Mutations in a minibinder against a bacterial DUF2147 domain-containing protein

The target was a bacterial DUF2147 domain-containing protein.

Target sequence: MKFKIALLTIFLTMTVGLNTSFAQQNLVEGFWLTQNERSVIETFKCDEGLCGKIHWIIDGGMTSDSENPDINLKNRPLCNLGILWGFSQNPSNPNVWEGGKIYKADDGDTYSATLSVKDANTLFVRGYVGLPIFGKSQTWTRVSPANYPSCGI

Starting binder sequence: MKVIETFMFDDLLERTYYDEEKEKLVYVNLAKKEDGLELGIMIKTPEGTKEYVFFAKDFEELKEILENFKGIDDEDLKKDIIDTNEIFLNQ

All structures and effects on binding described here came from computational prediction, not from laboratory measurement.

Trial 1. The binder mutations F7L, in strand 1, and E14D, in strand 2, together scored far below the starting sequence. F7 had rested against target F124, S137 and Q138, whereas leucine reached only S137. E14 had formed a salt bridge with target R126, lain against K136 and hydrogen-bonded to S137, including its backbone. The shorter aspartate kept only the salt bridge. Lost reach probably mattered, although the cost could not be divided between the two mutations. The starting sequence remained the parent sequence.

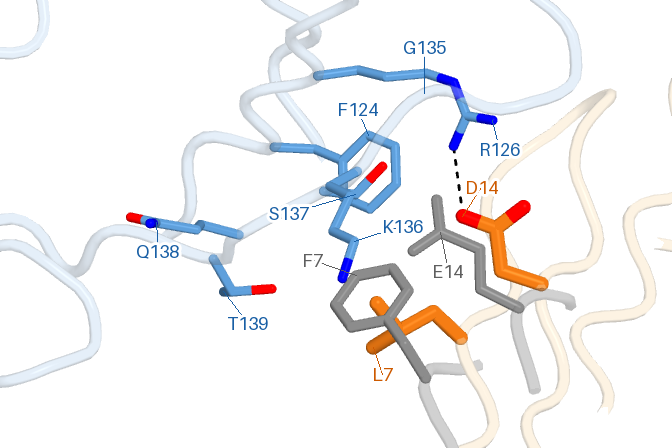
Binder mutations E14D and F7L near target F124, R126, K136, S137 and Q138, with old side chains in gray, new ones in orange and target residues in blue. Dashes in these pictures mark polar contacts in a single prediction; some don't hold up in repeat predictions, and the text doesn't count them.

Trial 2. E5G and F9G, both in binder strand 1, were predicted to leave binding about the same and were not kept. The salt bridge from E5 to target K136 disappeared. F9 had lain against target K118, T122 and F124, while glycine only grazed F124, and binder F7 also lost touch with target Q138. Despite their contacts, neither removed side chain appeared essential in this sequence.

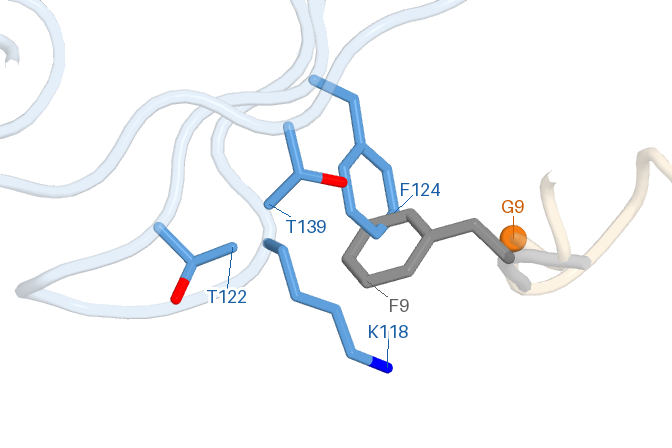
Binder mutation F9G with target K118, T122, F124 and T139.

Trial 3. G40I, in binder strand 4, was computed to be highly unfavorable and was discarded. The glycine had made marginal contact with target I133 and F134, and the variant could not be placed reliably on the target. A bulky, branched side chain may have crowded this hydrophobic target loop or disturbed the binder's own fold.

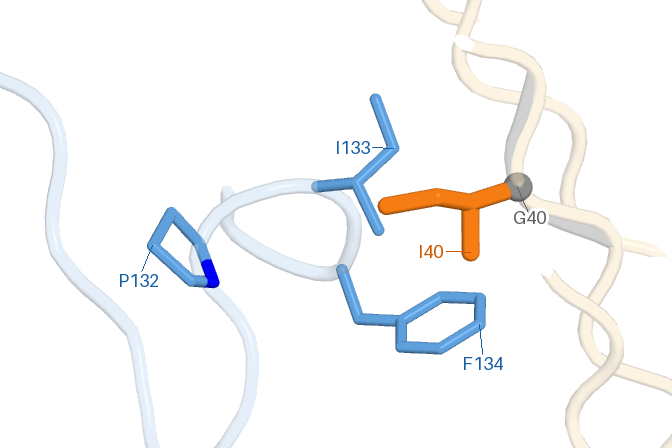
Binder mutation G40I, laid onto the earlier design's pose, with target P132, I133 and F134.

Trial 4. E51M, in binder strand 5, was expected to enhance affinity. Both glutamate and methionine lay against target F134, but a flexible, nonpolar side chain was probably a better neighbor for the aromatic ring than a carboxylate, which is costly to shield from water. Binder F7 and F9 also gained contact with target T139. This variant became the parent sequence.

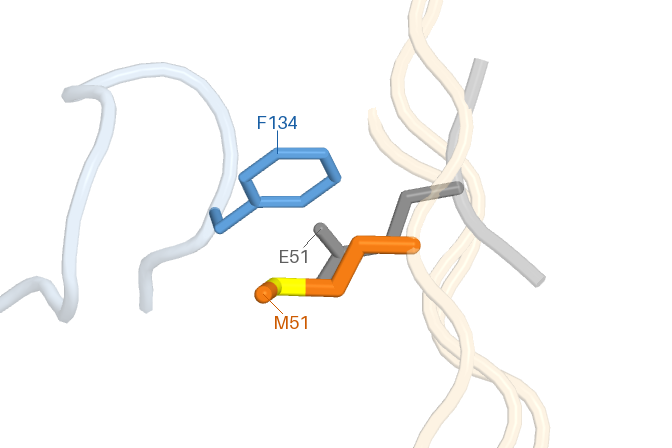
Binder mutation E51M with target F134.

Trial 5. Combining F7I in binder strand 1 with M42G in strand 4 was predicted to weaken binding greatly. F7 had spanned target F124, S137, Q138 and T139, and M42 had brushed V129 and F134. No dependable binding arrangement emerged for the variant. Isoleucine may have failed to cover the same surface as the ring, and glycine may have loosened the strand, but neither was tested alone. Both mutations were dropped.

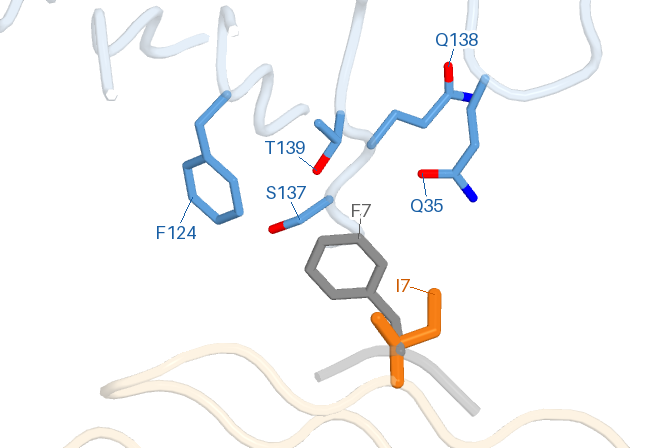
Binder mutation F7I with target Q35, F124, S137, Q138 and T139.

Trial 6. With F9Y in strand 1 and E14I in strand 2, the binder scored far below the parent sequence, which was retained. F9 had contacted target K118, F124 and T139, and E14 had engaged R126, K136 and S137. The variant's position on the target was too uncertain to assign contacts. Isoleucine could make neither the salt bridge nor the side-chain hydrogen bonds of glutamate, which made E14I a plausible cause, though the tyrosine's added hydroxyl could also have contributed.

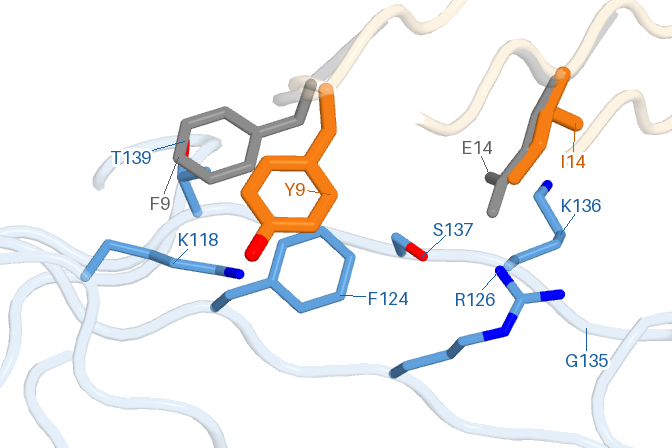
Binder mutations F9Y and E14I, laid onto the earlier design's pose, with target K118, F124, R126, K136, S137 and T139.

Trial 7. E5D, in binder strand 1, was computed to be roughly neutral and was not adopted. Aspartate preserved the salt bridge with target K136, perhaps because the flexible lysine could adjust to a shorter partner. Together with trial 2, this suggested that position 5 was undemanding.

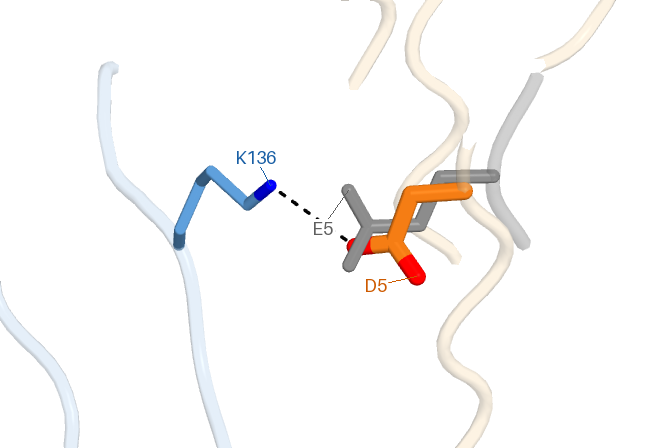
Binder mutation E5D with target K136.

Trial 8. D10E, in the loop after binder strand 1, and A31L, in strand 3, were together predicted to strengthen binding. Position 10 kept its salt bridge with target K118, and leucine, like alanine, only skimmed target I133. Elsewhere, binder F7 gained contact with target Q35, and binder M42 with target V129. The longer acid or the larger hydrophobic residue may have let the binder settle more closely, but their effects were not separated. Both entered the parent sequence.

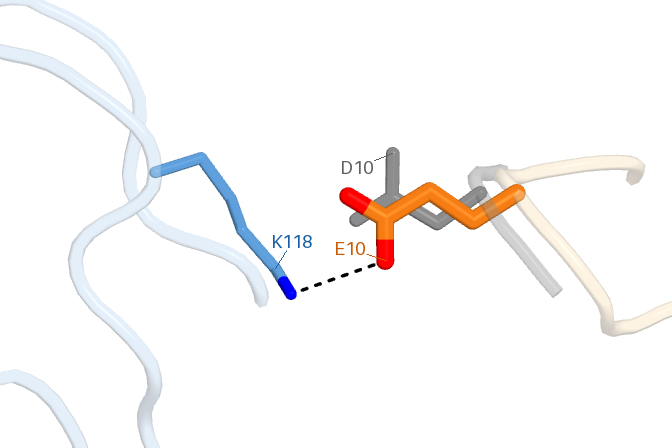
Binder mutation D10E with target K118.

Trial 9. F9E, in binder strand 1, was expected to reduce affinity and was rejected. Glutamate still touched target F124 and formed a salt bridge with K118, but gave up the ring's contact with T139. Binder E10 lost its own bridge to K118, and binder F7 lost contact with target Q35. Since glycine had been tolerated here in an earlier sequence, the trouble probably lay more in the new charge, competing with E10 and sitting beside F124, than in the missing ring.

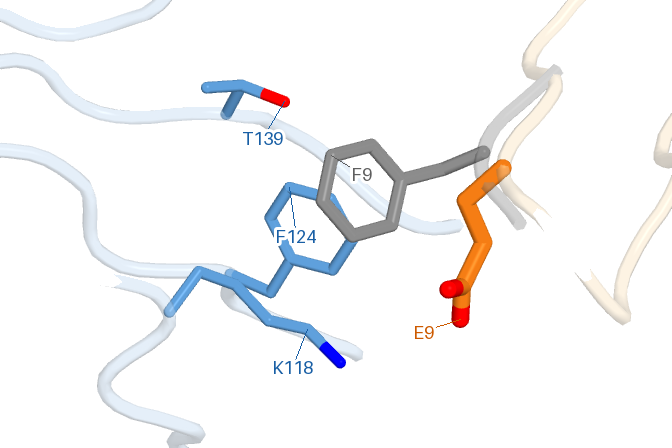
Binder mutation F9E with target K118, F124 and T139.

Trial 10. The binder loop mutation K70E scored about level with the parent sequence and was not carried forward. Neither residue had a persistent contact with the target, which probably explained why reversing the charge mattered so little. Binder M42 lost its contact with target V129 without evident cost.

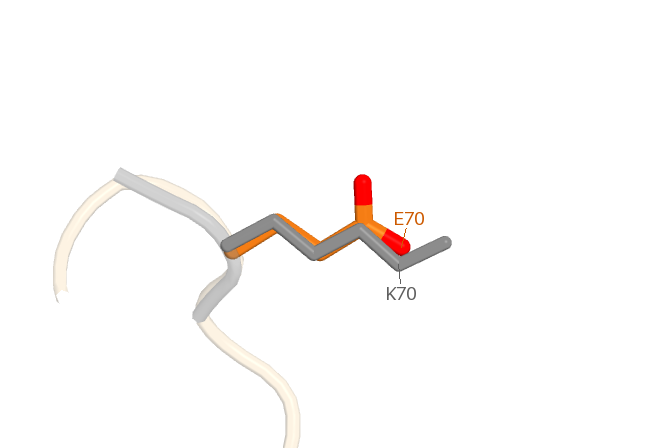
Binder mutation K70E, with no target residue close enough to be drawn.

Trial 11. E10I, in the loop after binder strand 1, was predicted to weaken binding sharply, so E10 stayed. The salt bridge with target K118 vanished, and isoleucine found no lasting contact in its place. Binder F7 also lost target Q35, and binder F9 lost target T139. An acid here appeared to anchor this end of the strand, although a branched residue may also have suited the loop poorly.

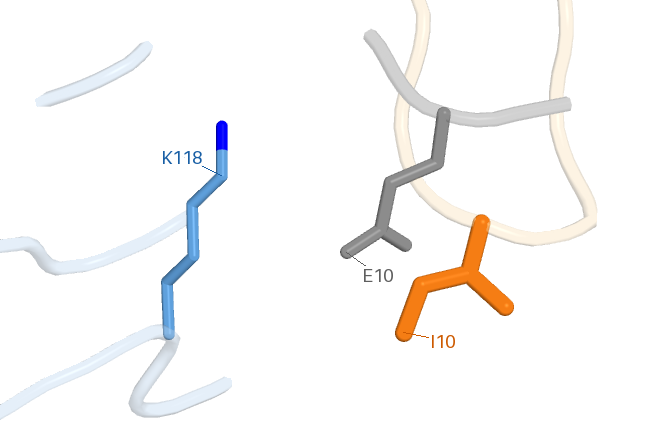
Binder mutation E10I with target K118.

Trial 12. L12N, in binder strand 2, was computed to be strongly unfavorable and was set aside. Leucine had made only light contact with target F124, R126 and S137, whereas asparagine hydrogen-bonded to S137. Binder Y27 gained a hydrogen bond to the backbone of target G135. Binder N29 exchanged its bonds to the backbone of target I133 and G135 for one to R126, and binder M42 lost target V129. The new polar contacts apparently could not make up for this rearrangement and the loss of a nonpolar side chain near F124.

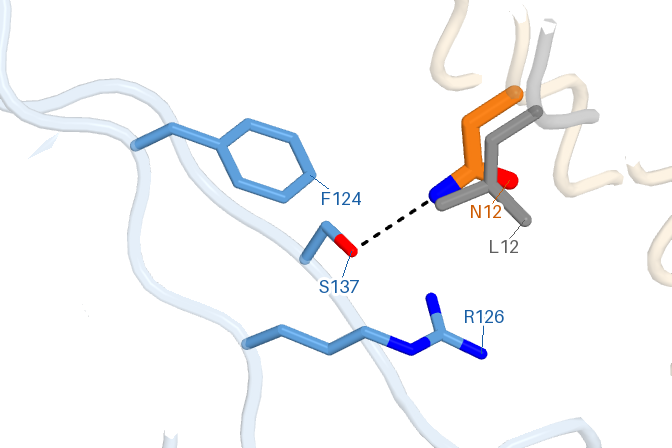
Binder mutation L12N with target F124, R126 and S137.

Trial 13. Pairing E5D in binder strand 1 with L25E in strand 3 was expected to have little effect on affinity. Aspartate again maintained the salt bridge with target K136, and position 25 made no regular contact with the target as either leucine or glutamate. The added charge was presumably too far from the interface to matter. The parent sequence was unchanged.

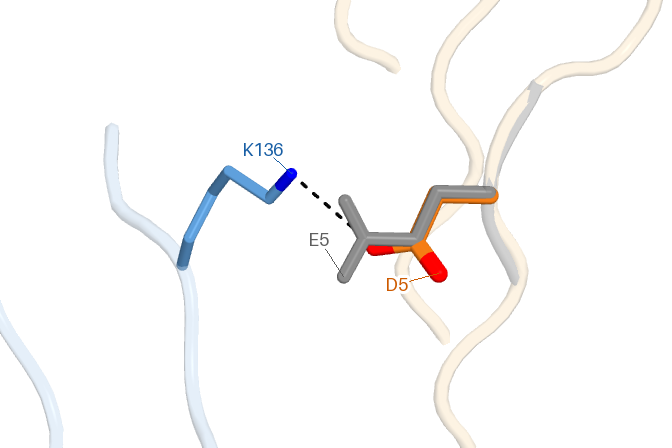
Binder mutation E5D with target K136.

Trial 14. For E23K, in binder strand 3, predicted binding was essentially unchanged, and the mutation was not kept. Neither side chain engaged the target consistently, so this charge reversal had no salt bridge with it to disrupt. Binder M42 gained contact with target F134, with no apparent benefit.

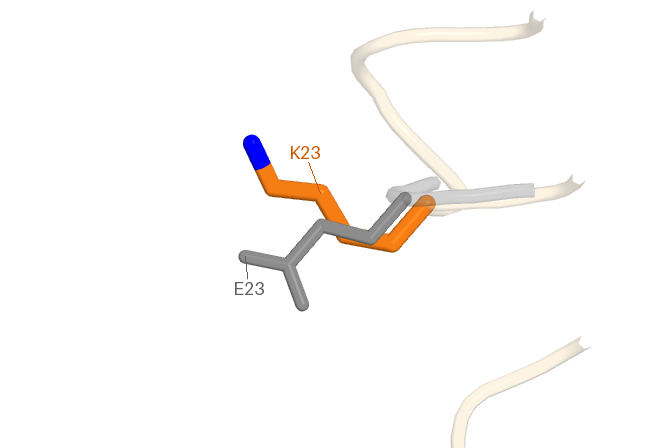
Binder mutation E23K, with no target residue close enough to be drawn.

Trial 15. F9P, in binder strand 1, scored far below the parent sequence and was dropped. Proline retained contact with target F124 but not with K118 or T139, and binder F7 lost target Q35. Given the earlier tolerance of glycine, a backbone effect seemed the likelier explanation: proline lacks an amide hydrogen and restricts backbone angles, which could have distorted the strand between F7 and E10.

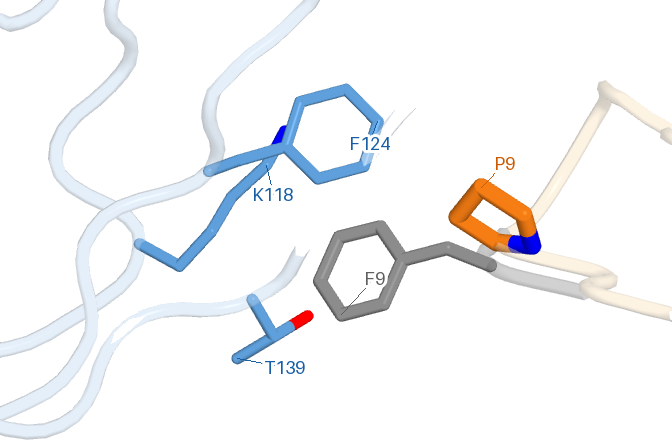
Binder mutation F9P with target K118, F124 and T139.

Trial 16. N85M, in binder helix 2, was computed to be favorable and joined the parent sequence. Neither asparagine nor methionine made sustained contact with the target. Binder N29 gained a hydrogen bond to target R126 and lost one to the backbone of I133, while binder M42 gained contact with target F134. Similar shifts had occurred in trials 12 and 14 without improvement, so the contacts did not explain the result. Methionine may have acted indirectly, by supporting the binder's fold.

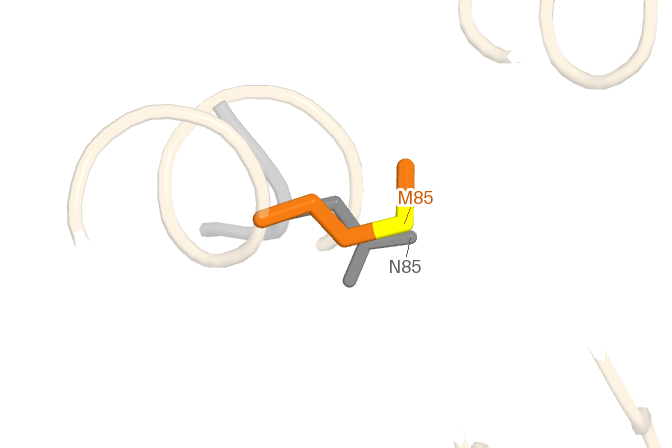
Binder mutation N85M, with no target residue close enough to be drawn.

The best design carried D10E, A31L, E51M and N85M. It scored far above the starting sequence, and its interface was predicted with confidence.

Final binder sequence: MKVIETFMFEDLLERTYYDEEKEKLVYVNLLKKEDGLELGIMIKTPEGTKMYVFFAKDFEELKEILENFKGIDDEDLKKDIIDTMEIFLNQ

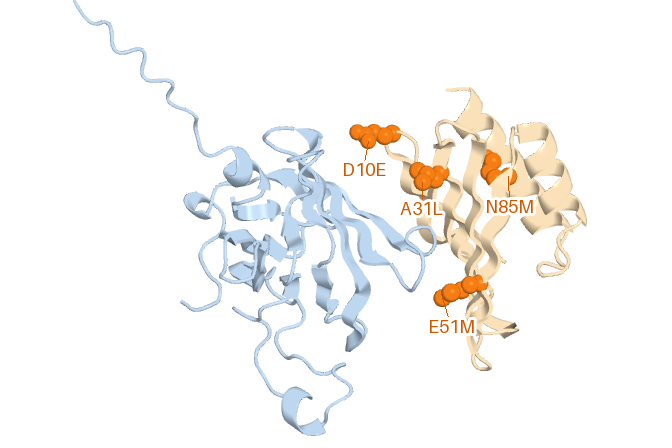
The whole final complex, with the target in pale blue, the binder in pale orange and side chains that differ from the start as orange spheres.

Along the target's strands, the predictions favored an acid at binder position 10 to pair with K118, and a nonpolar leucine at position 12 near F124. They also favored keeping binder F7 against target Q35, F124, S137 and Q138, and binder E14 reaching target R126, K136 and S137, although these two positions were only ever changed alongside another. Binder F9 and E5 contacted the target but appeared less essential.

At the target's hydrophobic loop, the predictions favored methionine over glutamate at binder position 51, beside F134, and glycine over isoleucine at position 40. Binder M42 covered target V129 and F134, while binder N29 touched I133 and hydrogen-bonded to R126 and the backbone of G135. The changes to avoid, as modelled, were glutamate or proline at binder position 9, loss of the acid at 10, a polar residue such as asparagine at 12 and added bulk at 40. Charge changes away from the interface made little predicted difference.